Reading an antibody interface on a plant ubiquitin-like domain

A methionine lies on a strand of the target, with other methionines beside it and lysines all around, offering a binder an oily patch with a positively charged rim. The target is the ubiquitin-like domain of ubiquitin carboxyl-terminal hydrolase 6 from Arabidopsis thaliana. All structures and binding effects described here are computed predictions, not measurements.

The target sequence is: PTVSVKWQKKVLDGIEIDVSLPPYVFKAQLYDLTGVPPERQKIMVKGGLLKDDGDWAAIGVKDGQKLMMMGTADEI

The starting antibody Fv is: VH: QVQLQQSGPRLVRPSQTLSLTCAISGDSDPDDVQLWSWIRQSPSRGLEWLGRTSEFFGGDNDYAVSVKSRITVNPDTSRNQFTLQLNSVTPEDTALYYCARMILYSNIKITMYWGQGTLVTVSS VL: QSALTQPASVSGSPGQSITISCTGTSSDDGGLEIISWYQQHPDKAPKVLLYDASKRPSGVSSRFSGSKSGNTASLTISGLQAEDQADYHCSSITSDSPEVFGGGTKLTVL

Here is the predicted structure of the unmutated complex.
């Protein structure tokens, strides 16, 4: 599914999640886009905080869903 | 500043529906995330998150497992309000009910704004 | 009951320092993510004191400090004052709830 991620005052649209891969892969994608290392990413999905070893099927992320990422980037 | 003002009945009989309204006023940063929740407090369970609106996340509202079968939270953006309905109440639902707003403060989630609280007693 | 464990009560004298603990479950779930601390005076709504374990919002006194080590977060109140007498709650986020609370700690200033 394709999602959008709110981080600070930005909205990152069109982020593709491969639900066959663990959530830490998604965090690596966000690292490339935001500079926030995966270990500092705290991502709220609808029902709570995304775990690195979570199961996307149990979470039930849907196309067009909005996620919220908390975290600060590395130094410029 | 955001302010939350609650209204609703204070006494509800068992098996009936508890209904509360939260009116929202004041300025908010349009770039802020706005998540509106109901939280209750009782001596036996302390503070307990019940559910929230899903406008930011899209899709259905999210509810605590403990009340999921009985709870509905409804936004009314035309009147800047949101409501709680809790069906089939028992005396164990007696609690102080708060509406609350979560915001991102320095890019971290906190529950910054709380209504004044409504003590709801469930008894015959 | 509560997913987070706090002592039911603590006490201290004016001018002293006290610490309130908040411990997640012993399960592999961990439980202590995005820790917040709230102060609640009688008949009042909770007010945020600390977020992300140790950070203070604008307007909160530096007498309130926090830390996290392993599965335990701590709130320290230094230079106790009479108005610090209140209930204190910790909270965290889990994978299936955006907010879970500790059972609360009643602080008595002697």
């Amino acid at each position: 599914p394709t999602v959008s991620v709110k981080w600070q005052k930005k909205v990152l649209d069109g982020i593709e999640i491969d639900v066959s891969l663990p959530p830490y892969v998604f965090k690596a994608q966000l690292y490339d886009l935001t500079g926030v290392p995966p270990e500092r990413q705290k991502i709220m999905v609808k029902g709570g905080l995304l775990k690195d070893d979570g199961d996307w099927a149990a979470i039930g992320v849907k196309d067009g869903q909005k996620l919220m990422m908390m975290g600060t980037a590395d130094e410029i | 500043q955001v302010q939350l003002q609650q209204s609703g009945p204070r006494l509800v009989r068992p098996s009936q529906t508890l209904s509360l309204t939260c009116a929202i006023s004041g300025d908010s940063d349009p770039d802020d995330v706005q998540l509106w929740s109901w939280i209750r407090q009782s001596p036996s369970r302390g503070l307990e998150w019940l559910g929230r609106t899903s406008e930011f996340f899209g899709g259905d509202n999210d509810y605590a497992v403990s009340v999921k079968s009985r709870i509905t939270v409804n936004p009314d953006t035309s009147r800047n309000q949101f409501t709680l309905q809790l069906n089939s109440v028992t005396p164990e639902d007696t609690a102080l009910y708060y509406c609350a707003r979560m915001i991102l403060y320095s890019n971290i989630k906190i529950t910054m704004y709380w209504g004044q609280g409504t003590l709801v007693t469930v008894s015959s | 009951q509560s997913a987070l464990t706090q002592p039911a009560s603590v006490s201290g004298s004016p001018g002293q320092s006290i610490t309130i603990s908040c411990t997640g479950t012993s399960s592999d779930d961990g439980g202590l993510e995005i820790i917040s601390w709230y102060q609640q005076h009688p008949d009042k709504a909770p007010k945020v004191l600390l977020y992300d374990a140790s950070k203070r919002p604008s307007g909160v006194s530096s007498r309130f400090s926090g830390s996290k080590s392993g599965n335990t977060a701590s709130l320290t109140i230094s230079g106790l004052q009479a108005e610090d007498q209140a209930d204190y709650h910790c909270s965290s986020i889990t994978s299936d709830s955006p907010e879970v609370f500790g059972g609360g700690t009643k602080l008595t200033v002697l």

Binder residues carry HC or LC for the heavy or light chain, and unmarked residues belong to the target. Numbering runs sequentially along each chain. Each candidate is compared with the parent sequence, the best design so far.

What does tyrosine do in place of HC Asp31, which hydrogen-bonds to target Lys6 through its backbone and rests against Lys9? The swap is predicted to be neutral, and the parent sequence stays. The pose shifts and the Lys9 contact goes, but the hydrogen bond survives, plausibly because it needs no particular side chain.

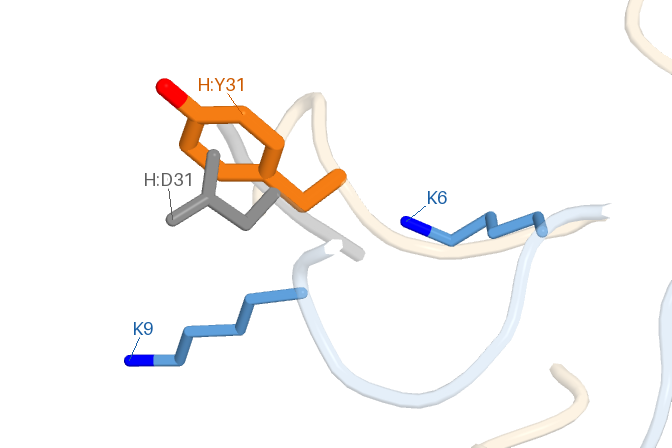
Tyrosine (orange) in place of HC Asp31 (gray), with target Lys6 and Lys9 (blue). Throughout, dashed lines are the polar contacts of just the one model drawn; some don't hold up in repeat predictions, and the text doesn't count them.

Does isoleucine matter in place of HC Thr111, a CDR-H3 residue with no lasting target contact? It is expected to help, and it enters the parent sequence. The isoleucine makes no steady contact either, but HC Phe57 gains Gly47, HC Leu104 trades Met70 for Met44, and HC Ser106 takes over Gln8 from HC Asn107. The benefit may come from a resettling of the loop.

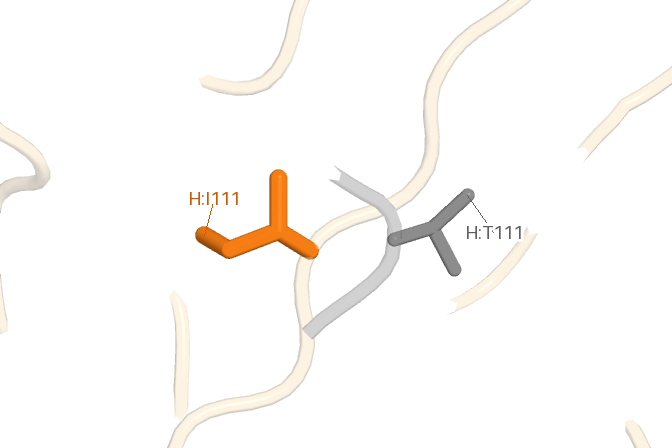
Isoleucine in place of HC Thr111, with no target residue nearby.

What follows from asparagine in place of HC Ile108, which lies against Lys42, Met70 and Gly71, plus isoleucine in place of the noncontacting LC Lys55? Predicted binding is about the same, and neither swap is kept. The asparagine only grazes those target residues. LC Ile34 reaches Met70 and HC Ser106 bonds to the Gln8 backbone, perhaps compensating.

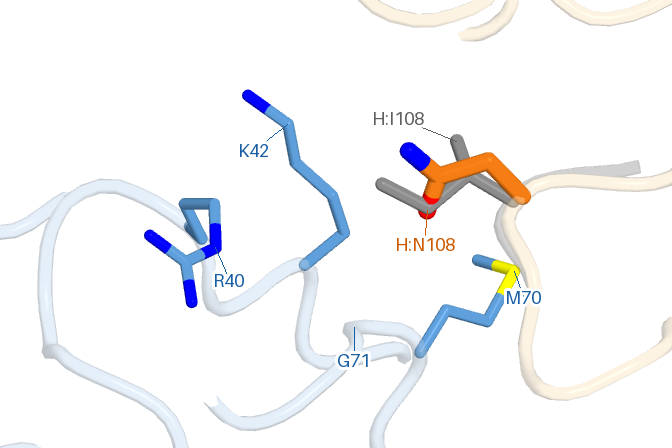
Asparagine in place of HC Ile108, with target Arg40, Lys42, Met70 and Gly71.

How about glutamate in place of HC Gln34 and serine in place of LC Glu99, where neither old residue steadily touches the target? The pair is predicted to strengthen binding, and both swaps are carried forward. Neither new residue makes steady contact, though HC Asp60 now meets Lys46 and LC Asp28 loses a hydrogen bond to Lys51. The effect looks indirect and cannot be assigned to either swap.

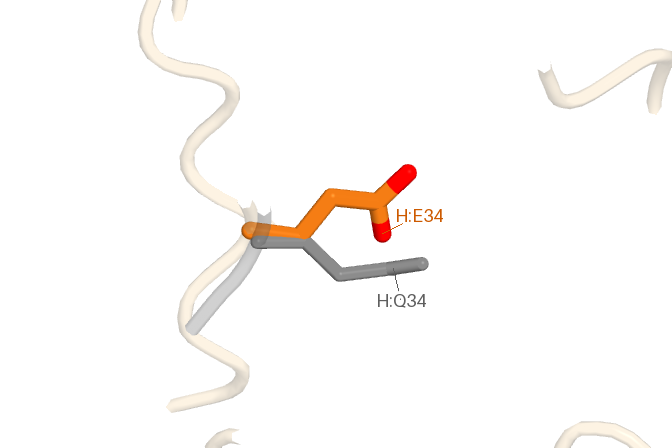
Glutamate in place of HC Gln34, with no target residue nearby.

What happens with glutamate in place of HC Asp31, the backbone partner of Lys6, and glycine in place of HC Glu55, which brushes Lys66? This candidate is expected to hurt binding greatly. No reliable pose emerges, so contacts cannot explain the result. Glycine might loosen CDR-H2, but that is conjecture.

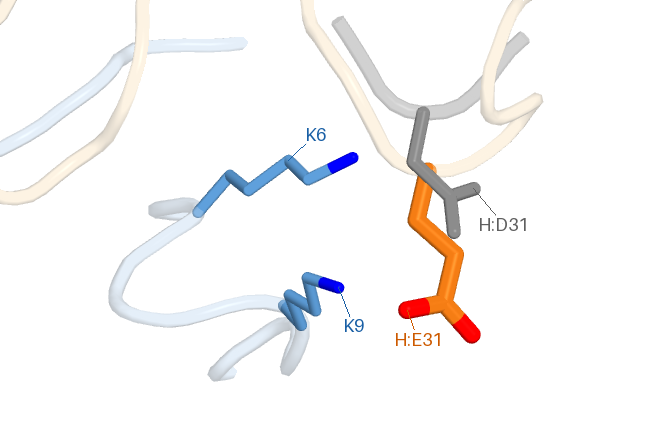
Glutamate in place of HC Asp31, with target Lys6 and Lys9.

HC Val33 nestles against Lys6 and Met68, while HC Asn61 skims Lys46. What comes of phenylalanine in place of the valine and serine in place of the asparagine? Together they are predicted to be strongly deleterious. The ring keeps Met68 but not Lys6, while HC Phe56 loses Met68 and HC Phe57 loses Gly47. Extra bulk may crowd these neighbours, although the serine could contribute.

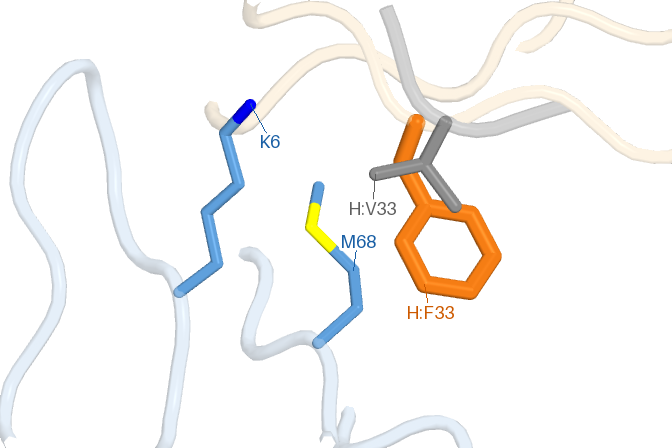
Phenylalanine in place of HC Val33, with target Lys6 and Met68.

HC Asp60 forms a salt bridge with Lys46, and HC Ser106 touches Gln8 while sharing a backbone hydrogen bond with Gly71. What about asparagine in place of the aspartate and arginine in place of the serine? The swaps are predicted to weaken binding. Asparagine still touches Lys46 but cannot form the bridge, and arginine keeps Gln8, loses the Gly71 bond and sits near the positive Lys9. Both swaps make the binder more positive, which probably suits these lysines poorly.

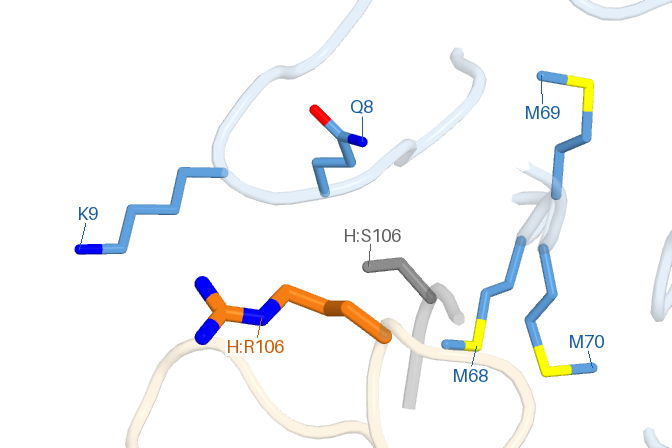
Arginine in place of HC Ser106, with target Gln8, Lys9 and Met68 to Met70.

How does tryptophan fare in place of HC Ile110, which only just reaches Met70? It is expected to hurt badly. The ring does settle on Met70, but the HC Asp60 salt bridge, the HC Ser106 bond to Gly71 and the HC Phe57 contact with Gly47 disappear. Fitting so large a side chain seems to disturb the rest of the interface.

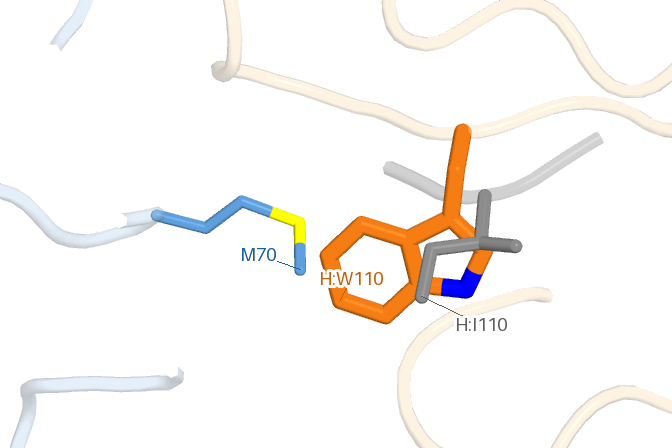
Tryptophan in place of HC Ile110, with target Met70.

What is the effect of aspartate in place of HC Leu104, which sits on Met44 and Met68? Binding is predicted to weaken sharply. The aspartate retains only Met68 and the pose shifts, costing HC Arg52 its bond to Lys46 and HC Phe56 its hold on Lys6 and Leu67. A charge among methionines likely gives up water without finding a partner, and new polar contacts elsewhere do not make up for it.

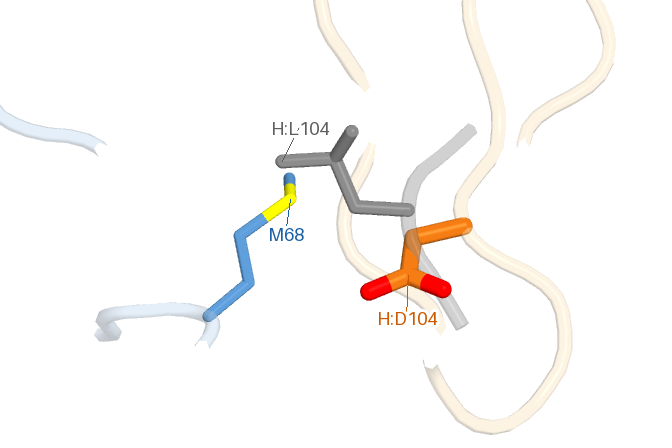
Aspartate in place of HC Leu104, with target Met68 and the old binder laid onto the new pose.

And aspartate in place of HC Trp36, which has no steady target contact? The swap is predicted to be neutral and is not kept. The contacts are unchanged, presumably because the position lies outside the interface. That says little about folding, which losing a tryptophan can compromise.

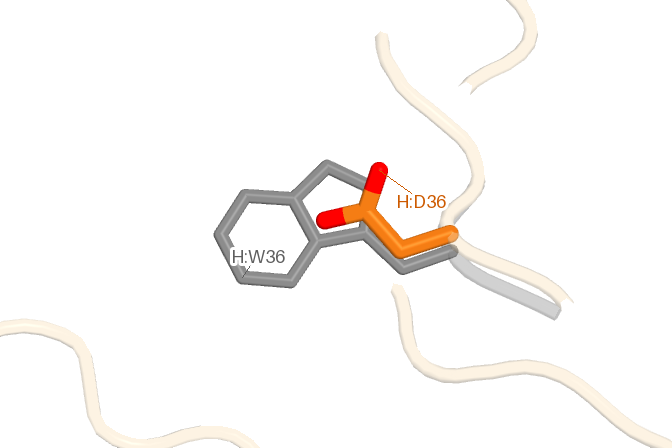
Aspartate in place of HC Trp36, with no target residue nearby.

What about lysine in place of HC Ile111, which also stays clear of the target? Little change in binding is expected, and isoleucine remains. Lysine finds no steady partner either. The earlier gain here may therefore owe more to removing threonine than to adding a hydrophobic side chain.

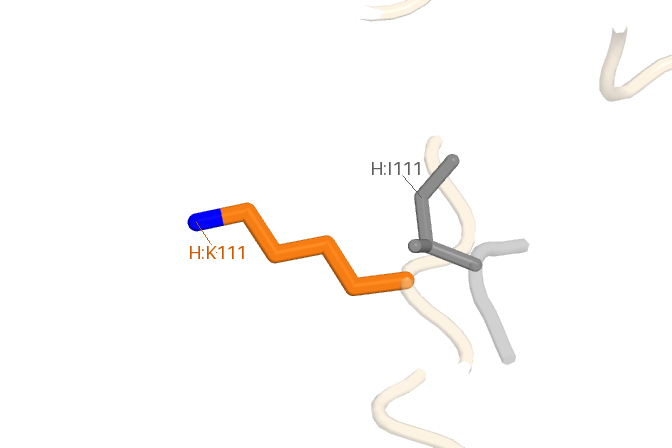
Lysine in place of HC Ile111, with no target residue nearby.

How does a candidate do with leucine in place of HC Val33, the neighbour of Lys6 and Met68, and histidine in place of the noncontacting LC Asp28? It is predicted to bind much more weakly. Leucine holds Met68 but loses Lys6, as phenylalanine does, and histidine grazes Lys51. HC Asp31 gains salt bridges to Lys6 and Lys9, while HC Asp60 loses its own to Lys46. The valine's niche may be tight, though neither larger residue is tested alone.

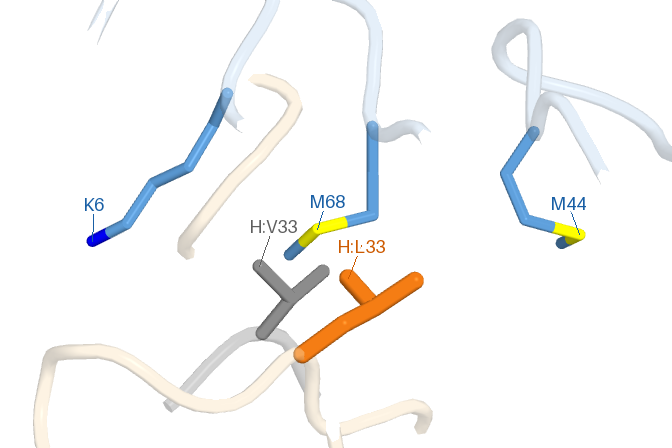
Leucine in place of HC Val33, with target Lys6, Met44 and Met68.

What if tyrosine in place of HC Asp31, still bonded to Lys6, comes with glutamate in place of HC Phe56, which spans Lys6, Lys66, Leu67 and Met68? The combination is predicted to be deleterious. Glutamate exchanges that packing for a salt bridge to Lys6, and tyrosine merely brushes Lys9. Since tyrosine alone is neutral in the starting design, the missing phenylalanine ring is the likelier cause.

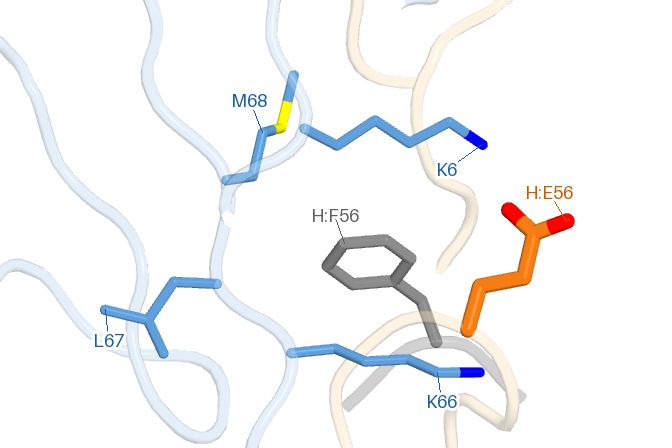
Glutamate in place of HC Phe56, with target Lys6, Lys66, Leu67 and Met68.

Does anything change with asparagine in place of HC Leu35, which lightly touches Gly47? The swap is expected to hurt. Asparagine has no stable contact, while LC Ile34 and LC Ile93 gain Leu49. These contacts do not explain the loss, though the leucine may support the surrounding loops.

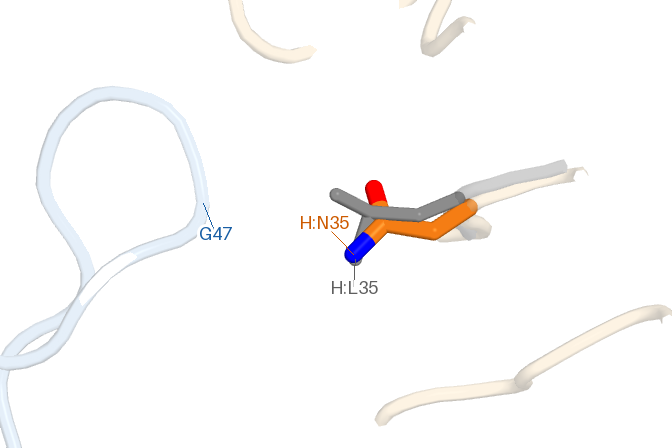
Asparagine in place of HC Leu35, with target Gly47.

What results from arginine in place of LC Asp28, which lacks a steady partner, and tryptophan in place of LC Glu33, which forms a salt bridge with Lys42 and leans on Leu49? The pair is predicted to weaken binding. Arginine hardly reaches Lys51, and tryptophan keeps only a glancing contact with Lys42. Removing negative charge near these lysines is a plausible cause, though the swaps cannot be separated.

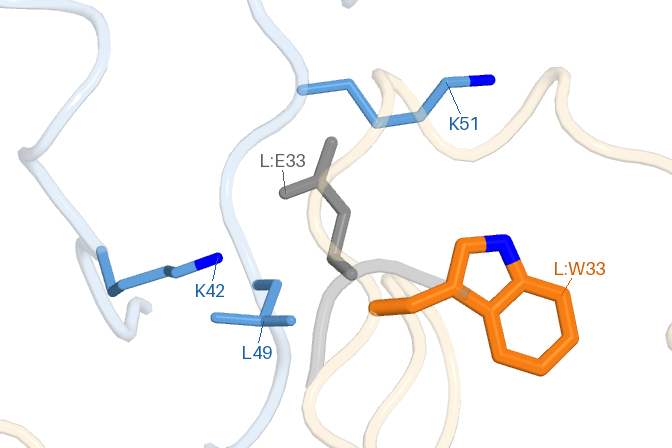
Tryptophan in place of LC Glu33, with target Lys42, Leu49 and Lys51.

How does phenylalanine do in place of HC Leu104, on Met44 and Met68? It is predicted to be neutral, so leucine stays. The ring covers both and adds Met70, while the HC Ser106 bond to Gly71 goes and LC Glu33 trades its Lys42 salt bridge for a backbone hydrogen bond. Set beside the aspartate result, this suggests that hydrophobic character matters more here than exact shape.

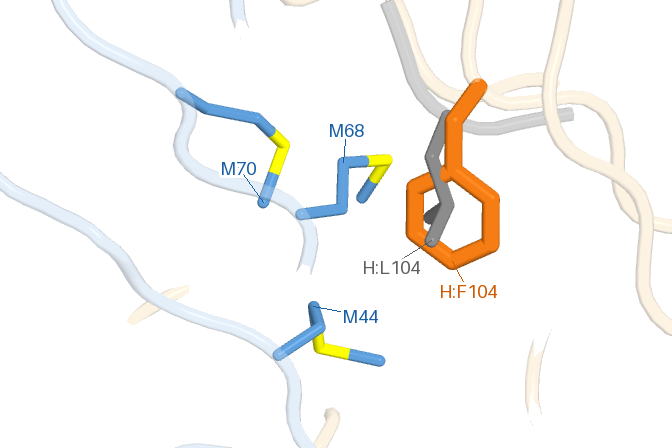
Phenylalanine in place of HC Leu104, with target Met44, Met68 and Met70.

What about asparagine in place of HC Arg52, which hydrogen-bonds to the Lys46 backbone, with glycine in place of HC Ser106, the partner of Gln8 and Gly71? These swaps are expected to hurt severely. Asparagine makes no steady contact, glycine scarcely meets Gln8, and in the shifted pose HC Phe57 leaves Lys46 and Gly47. The shorter reach of asparagine, a more flexible CDR-H3 or both may be responsible.

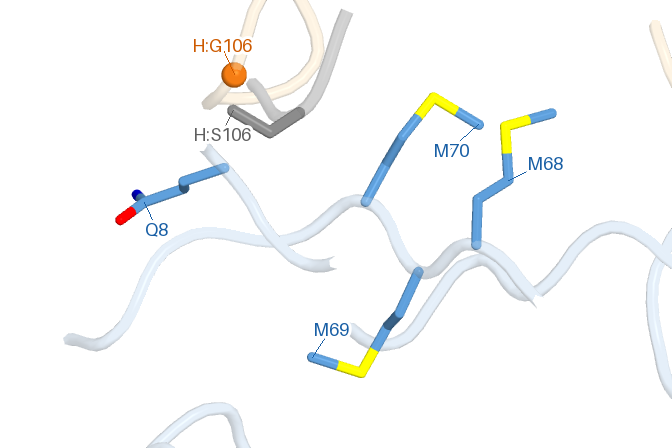
Glycine in place of HC Ser106, with target Gln8 and Met68 to Met70.

What comes of valine in place of HC Asn61, at the edge of Lys46, and aspartate in place of HC Ser106, beside Gln8 and Gly71? The predicted effect is deleterious. Aspartate forms a salt bridge with Lys9, while valine has no steady partner. HC Asp60 lets go of Lys46, and HC Arg52 moves its bond from Lys46 to Gly47. Disruption around Lys46 may outweigh the new charge pair.

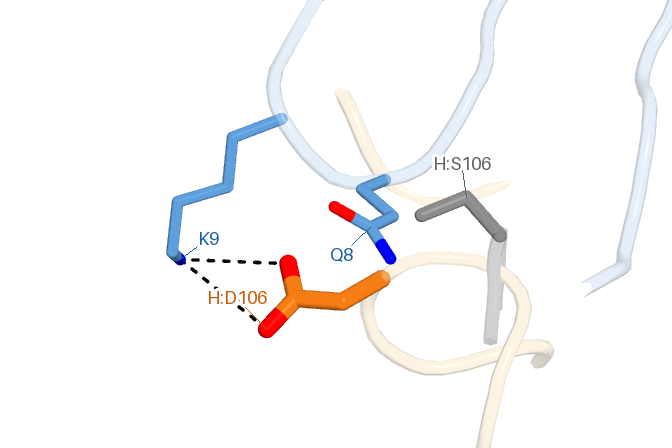
Aspartate in place of HC Ser106, with target Gln8 and Lys9 and the old binder laid onto the new pose.

The best design overall carries isoleucine in place of HC Thr111, glutamate in place of HC Gln34 and serine in place of LC Glu99. It is predicted to bind far better than the start, with moderate confidence in the modelled interface.

Its sequence is: VH: QVQLQQSGPRLVRPSQTLSLTCAISGDSDPDDVELWSWIRQSPSRGLEWLGRTSEFFGGDNDYAVSVKSRITVNPDTSRNQFTLQLNSVTPEDTALYYCARMILYSNIKIIMYWGQGTLVTVSS VL: QSALTQPASVSGSPGQSITISCTGTSSDDGGLEIISWYQQHPDKAPKVLLYDASKRPSGVSSRFSGSKSGNTASLTISGLQAEDQADYHCSSITSDSPSVFGGGTKLTVL

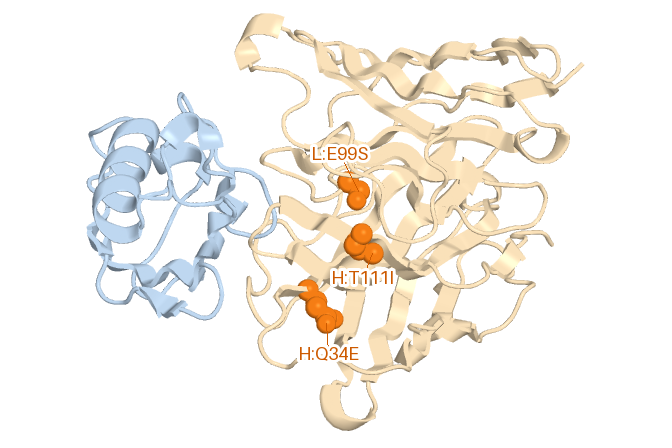
The final complex, with the target pale blue, the binder pale orange and the changed side chains as orange spheres.

For this target, the predictions favor hydrophobic cover over the methionines: a compact valine at HC 33, aromatic rings at HC 56 and HC 57, and leucine or phenylalanine at HC 104. Around the rim, they favor HC Arg52 bonding to the Lys46 backbone, acidic side chains at HC 60 and LC 33 facing Lys46 and Lys42, and serine at HC 106 beside Gln8. Most of these preferences rest on paired swaps, and that for HC Phe57 on contacts alone.

The predictions argue against charge on the methionine patch, added bulk at HC 33 or HC 110, asparagine at HC 35 and more positive charge near the lysines. A new salt bridge is no assurance of better predicted binding when established contacts are lost. The predicted gains all come from loop positions without steady target contact, which makes such supporting positions worth exploring while the central contacts are preserved.